# Shaping a nanobody interface against Toxin 50

The site on Toxin 50, from the Terrabacteria group, poses a mixed chemical problem. Positively charged side chains lie among small hydrophobic patches and loops with exposed backbone, so a binder must cover nonpolar surface while finding partners for the polar groups it buries.

Target sequence: MTTYPSHNKVNVGQQEKHIPGTNNYKNEIAKGKVKSIIKGDANDVQRLLDEKAGTGTMIGNNKERVNFGEVIGQYVDPNTGIATDTTVGIIHYGKNGAHIVPARPK

Starting nanobody (VHH): QVQLVESGGGLVQAGGSLRLSCAASGITFRYFDMAWYRQDPGKQRALVARITTDGSTSYDDSVKGRFTISRDNAKNTVHLQMNSLKPEDTAVYYCNANIEDYDLNYWGQGTQVTVSS

Predicted structure:
């Protein structure tokens, strides 16, 4: 597993926007946003980053599409609202850490 | 198919006003942050104004107090009211629709605004 020193640490605030039951998720939904959903908590995301960051395909300078090989959560279609289990996520790298957004399966 | 269609540009004298409109189709409009960008020849597009899904707005410093962005989710439109226009506001203005989480970023074809002395 290859890690980026400052970017493999989970940005918990950003990640919680995708974790139901958290205040950050509830705030995003109250703003009318559509959000794909992580299965588990920020510790589960940290494990996923530790195991798979750097193994996927970079999109531009700061995003990486990765097939994690296990269901990581649900992709929520931004047109229909339908949630679908997915093994695929996009890692968003930022200065204060990284987070995973579940992406359209296959 | 996604379309963003701008209108309302044109030639106006300094001190005048224009209202730009952008009509969106092929997206669930309420989920998108909307913005207006401008482009000068040979430069990258620069943000002018943004309105988020919850209606929060932000502006480039050069247009604060003169320009107002608004959205109508029922009609799938975003507007830029441009008051107290200056020759420096002359540019092509582009409508933008964005959901960062989904790496979705759509652009219109642009509308020319020309402000004469």
């Amino acid at each position: 597993m290859t890690t980026y020193p400052s970017h493999n640490k989970v940005n918990v605030g950003q990640q919680e926007k995708h974790i139901p039951g958290t205040n950050n998720y509830k705030n995003e939904i109250a703003k009318g946003k559509v959000k794909s959903i992580i299965k588990g908590d920020a510790n589960d995301v940290q494990r996923l980053l530790d195991e798979k960051a750097g193994t996927g395909t970079m999109i531009g300078n700061n995003k990486e599409r990765v097939n994690f090989g296990e269901v990581i959560g649900q992709y929520v279609d931004p047109n229909t609202g339908i949630a679908t289990d997915t093994t695929v996520g996009i890692i968003h790298y930022g200065k204060n850490g990284a987070h995973i957004v579940p992406a359209r399966p296959k | 198919q996604v379309q963003l269609v701008e209108s309302g540009g044109g030639l106006v004298q300094a001190g005048g006003s224009l209202r730009l409109s952008c009509a969106a189709s092929g997206i669930t409009f309420r989920y998108f942050d909307m913005a207006w960008y401008r482009q000068d020849p040979g430069k990258q597009r620069a943000l002018v104004a943004r309105i988020t899904t919850d209606g929060s707005t932000s502006y480039d410093d050069s247009v604060k107090g003169r320009f107002t962005i608004s959205r109508d989710n029922a009609k799938n439109t975003v507007h830029l009211q441009m008051n107290s226009l200056k020759p420096e506001d002359t540019a092509v203005y582009y409508c933008n629709a964005n959901i960062e989480d989904y790496d979705l970023n759509y652009w219109g074809q642009g509308t020319q605004v020309t402000v004469s002395s």

None of these binders was made or assayed; all structures and outcomes were computed. Numbering runs sequentially along each chain, not by an antibody scheme, and every substitution is in the binder, whose binding loops are CDR1, CDR2 and CDR3.

## Step 1: Asn98Gly/Asp101Tyr

In CDR3, Asn98 had no lasting target contact, while Asp101 rested against target His18 and formed a salt bridge with Lys35. Placed in the starting design, the pair shifted predicted binding favorably and was carried forward.

Tyr101 lay against target His18, Val34, Lys35 and Val101, hydrogen-bonded to the Val34 backbone, and bonded to His92 through its own backbone. Binder Thr28, Phe32 and Ile99 gained contacts with target Pro78, while binder Asp54 and Tyr102 lost some of theirs. The ring's broader coverage probably outweighed the lost salt bridge, although glycine may also have helped the loop settle.

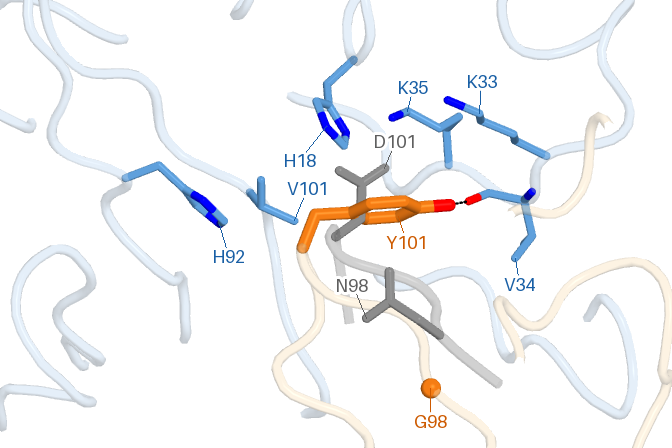
Asn98Gly/Asp101Tyr, with old side chains gray, new ones orange, and target residues including His18, Val34 and Lys35 blue. Only one of the repeated predictions is pictured each time, with dashes for its possible hydrogen bonds; the text counts only contacts that most of the models share.

## Step 2: Tyr102Arg/Asp103Thr

Tyr102, in CDR3, contacted target Ser36, Tyr75, Pro78 and Val101 and hydrogen-bonded to the Ser36 and Val76 backbones. Its neighbor Asp103 touched target Ile59 and paired with Arg65.

With these substitutions, the predicted verdict was severe impairment, and no reliable bound arrangement emerged. Both made the loop more positive, which plausibly suited this basic surface poorly.

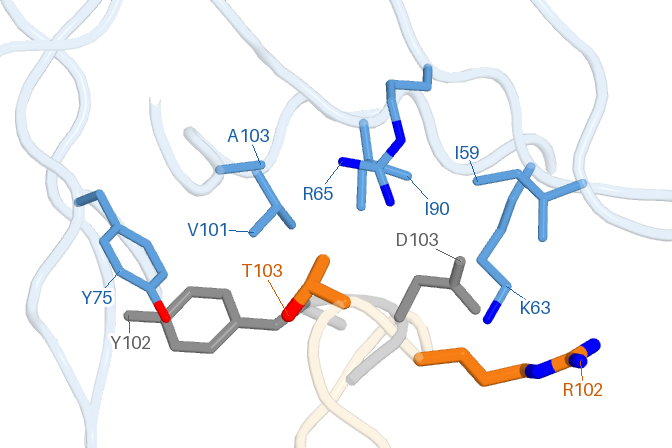
Tyr102Arg/Asp103Thr overlaid on the earlier pose, with target Lys63, Arg65 and Tyr75.

## Step 3: Thr28Ile/Ile99Phe

Thr28, in CDR1, hydrogen-bonded with target Pro78 and Asn79, and Ile99, in CDR3, leaned on the same proline.

This binder was predicted to engage far less tightly than the best design so far, and its placement was uncertain. Losing a hydroxyl or crowding the proline could have been responsible.

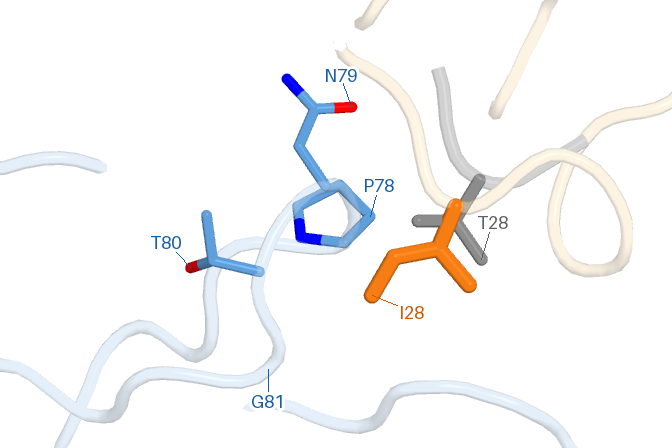
Thr28Ile beside target Pro78 and Asn79.

## Step 4: Ile99Phe/Asp103Ser

Ile99 met target Pro78, and Asp103 supplied the salt bridge to target Arg65.

The short version was likely much worse binding. With no dependable complex to inspect, extra bulk and lost charge both remained possible causes.

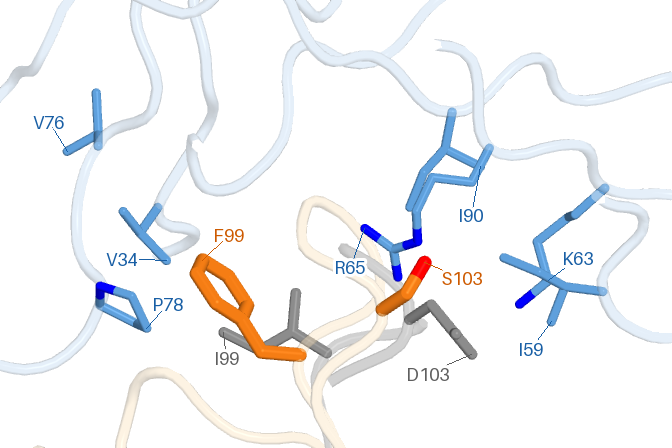
Ile99Phe/Asp103Ser overlaid on the earlier pose, with target Ile59, Arg65 and Pro78.

## Step 5: Thr28Ile/Asp103Ser

This pair replaced the threonine bonded to target Asn79 and the aspartate paired with target Arg65.

Relative to the best design so far, predicted binding deteriorated sharply, leaving no trustworthy pose. Steps 3 to 5 covered every pairing of three substitutions, so no single one could explain all three losses.

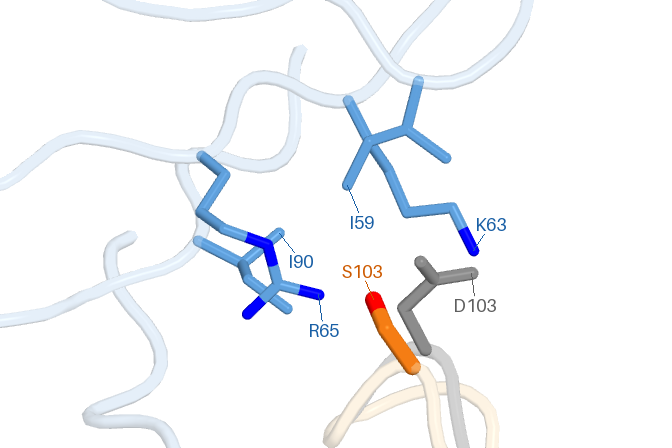
Asp103Ser overlaid on the earlier pose, with target Ile59, Lys63 and Arg65.

## Step 6: Glu100Val/Tyr101Leu

Glu100, in CDR3, held target Lys63 by a salt bridge and a backbone hydrogen bond. Tyr101 covered the patch around target His18.

The change greatly decreased predicted affinity, and the complex was unresolved. Purely aliphatic side chains presumably could not replace the carboxylate and the phenol.

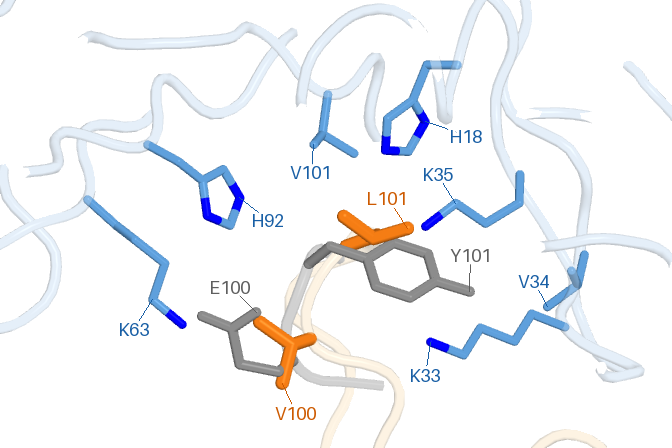
Glu100Val/Tyr101Leu overlaid on the earlier pose, with target His18, Val34 and Lys63.

## Step 7: Thr53Leu/Tyr102Trp

Thr53, in CDR2, only grazed target Lys31 and Lys33, whereas Tyr102 linked the target backbone at Ser36 and Val76.

Placed in the best design so far, the pair shifted predicted binding very unfavorably. No clear pose emerged, but tryptophan is larger and lacks the hydroxyl, so it may have broken that link.

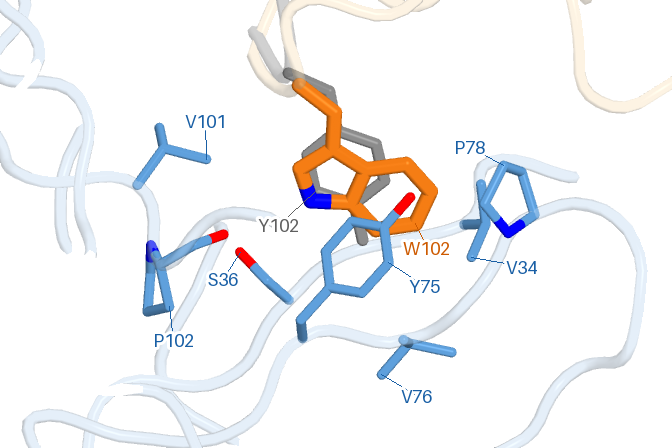
Tyr102Trp overlaid on the earlier pose, with target Ser36, Val76 and Pro78.

## Step 8: Tyr102Trp/Tyr106Leu

Here Tyr102, seated against target Tyr75 and Pro78, changed along with CDR3's Tyr106, which brushed target Asn79.

The computed verdict was severe impairment, without a credible complex. Tryptophan had now fared badly alongside two different peripheral substitutions, making it the likelier cause.

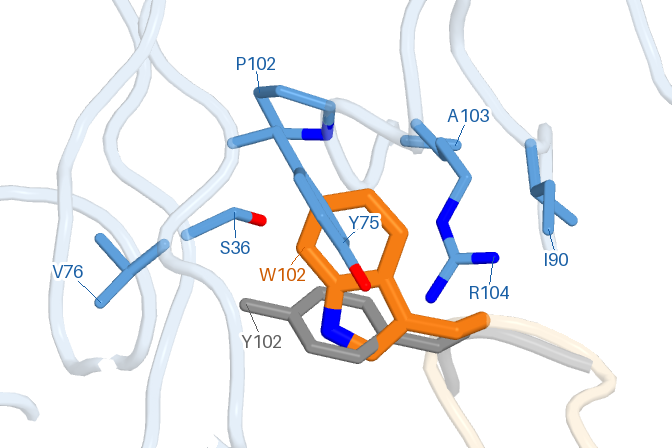
Tyr102Trp overlaid on the earlier pose, with target Tyr75, Ile90 and Arg104.

## Step 9: Tyr31Asp/Tyr102Asp

Tyr31, in CDR1, lay across target Gly32, Lys33, Val34 and Pro78, sharing the proline with binder Tyr102.

The doubly substituted binder was expected to hold far less tightly and could not be placed reliably. Negative charge was apparently no replacement for these rings, even on a lysine-rich target.

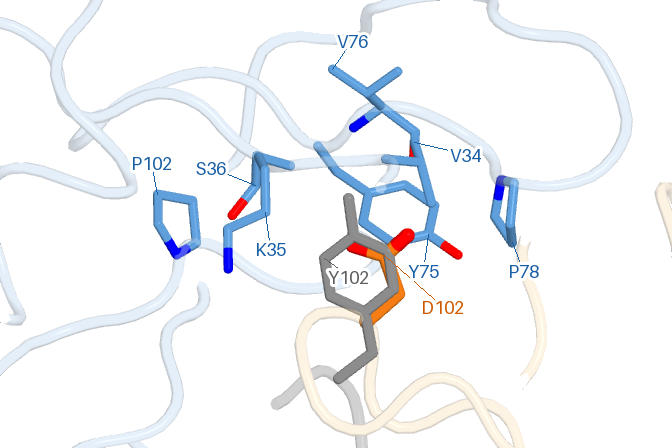
Tyr102Asp overlaid on the earlier pose, with target Ser36, Tyr75 and Pro78.

## Step 10: Thr52Ala/Tyr101Asp

Thr52, in CDR2, made no consistent contact. Tyr101, which spanned target His18, Val34, Lys35 and Val101, reverted to aspartate.

In short, binding was likely worse. Asp101 regained the salt bridge to target Lys35 and hydrogen-bonded to His18, but lost both valines and His92. Binder Glu100 also released target Lys63. Since Gly98 remained, this suggested that tyrosine mattered in step 1, though Thr52Ala could have contributed here.

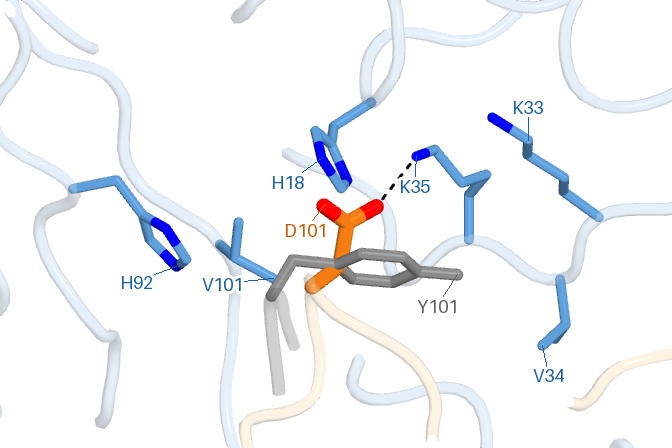
Tyr101Asp among target His18, Val34 and Lys35.

## Step 11: Tyr101Phe/Asp103Asn

Tyr101 hydrogen-bonded to the backbone of target Val34, and Asp103 paired with target Arg65.

Predicted binding deteriorated steeply, with no well-defined pose. Both substitutions roughly preserved shape, which pointed to the hydroxyl, the charge or both as important.

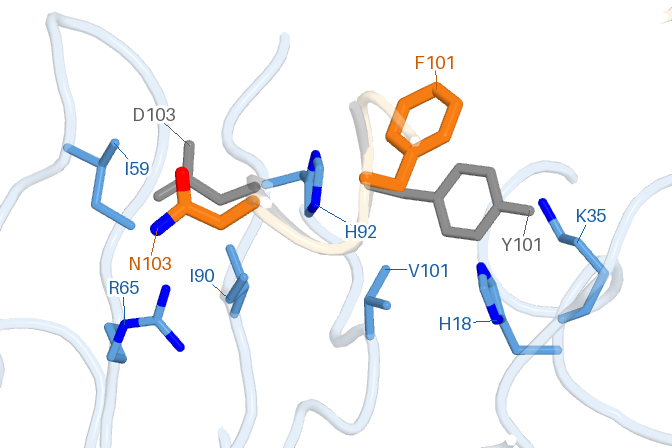
Tyr101Phe/Asp103Asn overlaid on the earlier pose, with target His18, Lys35 and Arg65.

## Step 12: Arg30Lys/Tyr31His

In CDR1, Arg30 skimmed target Gly32, while Tyr31 covered target Gly32 to Val34 and Pro78.

The change increased predicted affinity, and both substitutions were carried forward. Lys30 stayed marginal, but His31 kept contact with target Val34 and hydrogen-bonded to the Pro78 backbone, a bond that binder Thr28 gave up. Binder Phe32 reached target Asn79, and binder Glu100 lost its backbone bond to target Lys63. The smaller polar ring may have fitted better, although its effect was not isolated.

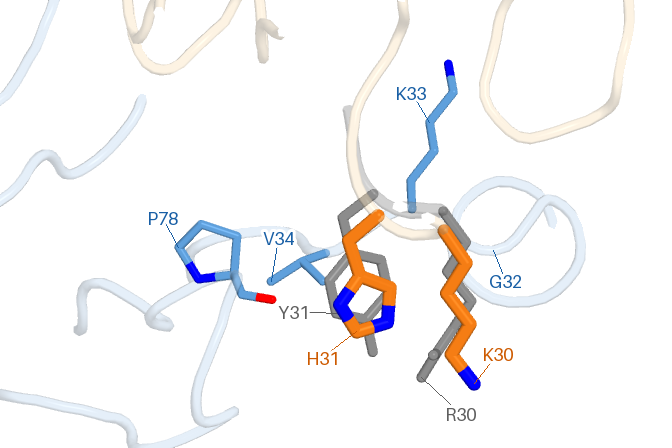
Arg30Lys/Tyr31His beside target Gly32, Val34 and Pro78.

## Step 13: Thr28Ile/Tyr101Glu

Thr28 now touched and hydrogen-bonded to target Asn79, and Tyr101 still held the patch around target Val34.

In the new best design so far, this pair shifted predicted binding unfavorably. Ile28 stayed against target Asn79 but lost the bond to its backbone. Glu101 paired with target Lys35 and contacted His18, His92 and Val101, but not Val34. The salt bridge seemingly did not repay these losses.

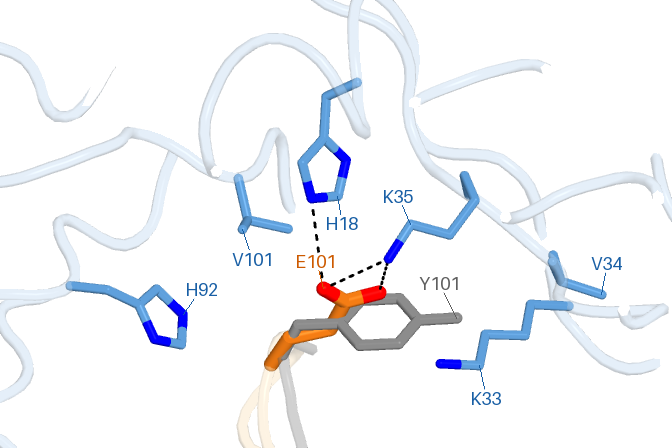
Tyr101Glu among target His18, Lys35 and Val101.

## Step 14: His31Tyr/Tyr101Glu

His31 bonded to the backbone of target Pro78, and both it and Tyr101 touched target Val34.

The predicted verdict was severe impairment. Glu101 made the same contacts as in step 13, while Tyr31 touched target Val34 without the Pro78 bond. The larger loss hinted that histidine's hydrogen bond was valuable.

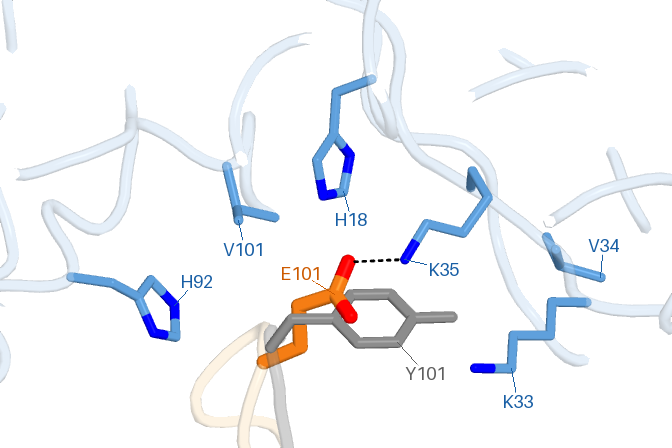
Tyr101Glu among target Val34, Lys35 and His92.

## Step 15: His31Tyr/Asp103Ser

His31 contacted target Val34 and Pro78. Asp103 lay against target Ile59, with Lys63 as its salt-bridge partner in this design.

The variant was predicted to bind far less tightly, and its position was indeterminate. It may have suffered from losing polar anchors in two loops at once.

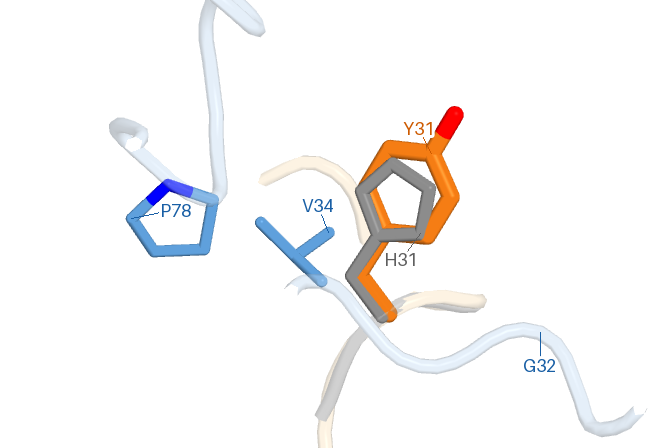
His31Tyr overlaid on the earlier pose, with target Gly32, Val34 and Pro78.

## Step 16: Ile99Phe/Asp103Ser

This pair returned in the design carrying His31, where Ile99 touched target Pro78 and Asp103 paired with target Lys63.

Binding was likely much worse. The binder shifted, and neither new residue kept a stable contact. Binder Glu100 lost target Lys63, and binder Tyr101 lost target His18 and His92, suggesting that one or both original residues helped position CDR3.

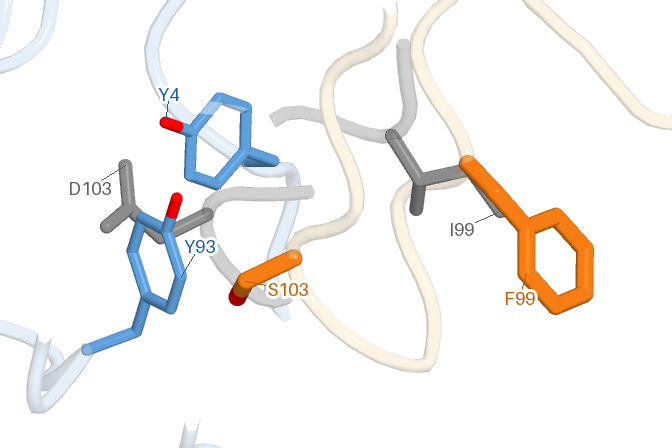
Ile99Phe/Asp103Ser, with the previous binder overlaid on the new pose and target Tyr4 and Tyr93 drawn.

## Step 17: Phe32Lys/Tyr101Trp

Phe32, in CDR1, rested on target Pro78 and Asn79, and Tyr101 sat among target His18, Val34 and Lys35.

The change greatly decreased computed affinity and left no interpretable contacts. Lysine may have suited the proline surface poorly, or tryptophan may have been too large.

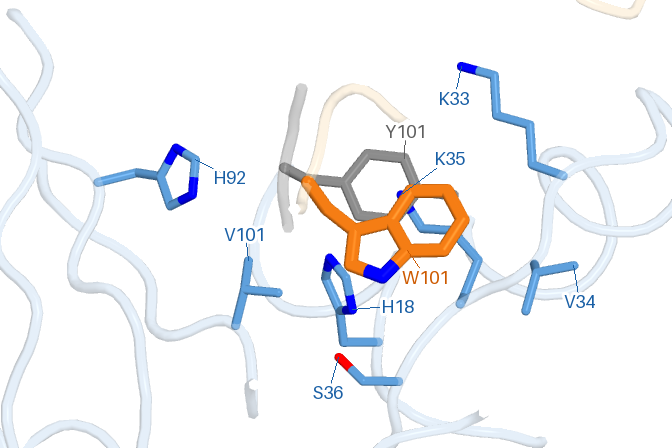
Tyr101Trp overlaid on the earlier pose, with target His18, Val34 and Lys35.

## The resulting design

The best design overall came from step 12 and carried Arg30Lys/Tyr31His/Asn98Gly/Asp101Tyr. It was predicted to bind far better than the start, with moderate confidence in the modelled interface.

Final sequence: QVQLVESGGGLVQAGGSLRLSCAASGITFKHFDMAWYRQDPGKQRALVARITTDGSTSYDDSVKGRFTISRDNAKNTVHLQMNSLKPEDTAVYYCNAGIEYYDLNYWGQGTQVTVSS

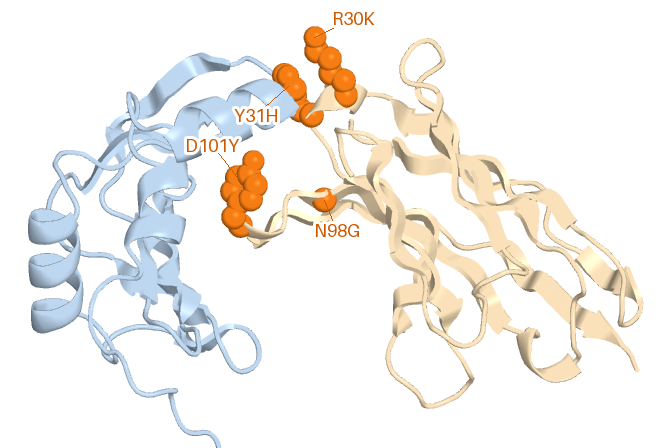
The final complex, with the target pale blue, the binder pale orange, and side chains that differ from the start as orange spheres.

## What this target wants

The predictions favored tyrosines at binder positions 101 and 102, each combining ring contact with hydrogen bonding to target backbone. Acidic residues suited the flanking positions 100 and 103, near target Lys63 and Arg65. Around target Pro78 and Asn79, the favored binder offered hydrogen bonds from Thr28 and His31 and nonpolar surface from Phe32 and Ile99. Gly98 and Lys30 accompanied the gains without a clear contact role.

Because substitutions always came in pairs, these individual preferences remain inferences. The predictions argued against neutralizing the binder's acids at 100 and 103, enlarging Ile99, putting isoleucine at 28 or lysine at 32, and exchanging either central tyrosine for a charged, aliphatic or even another aromatic side chain.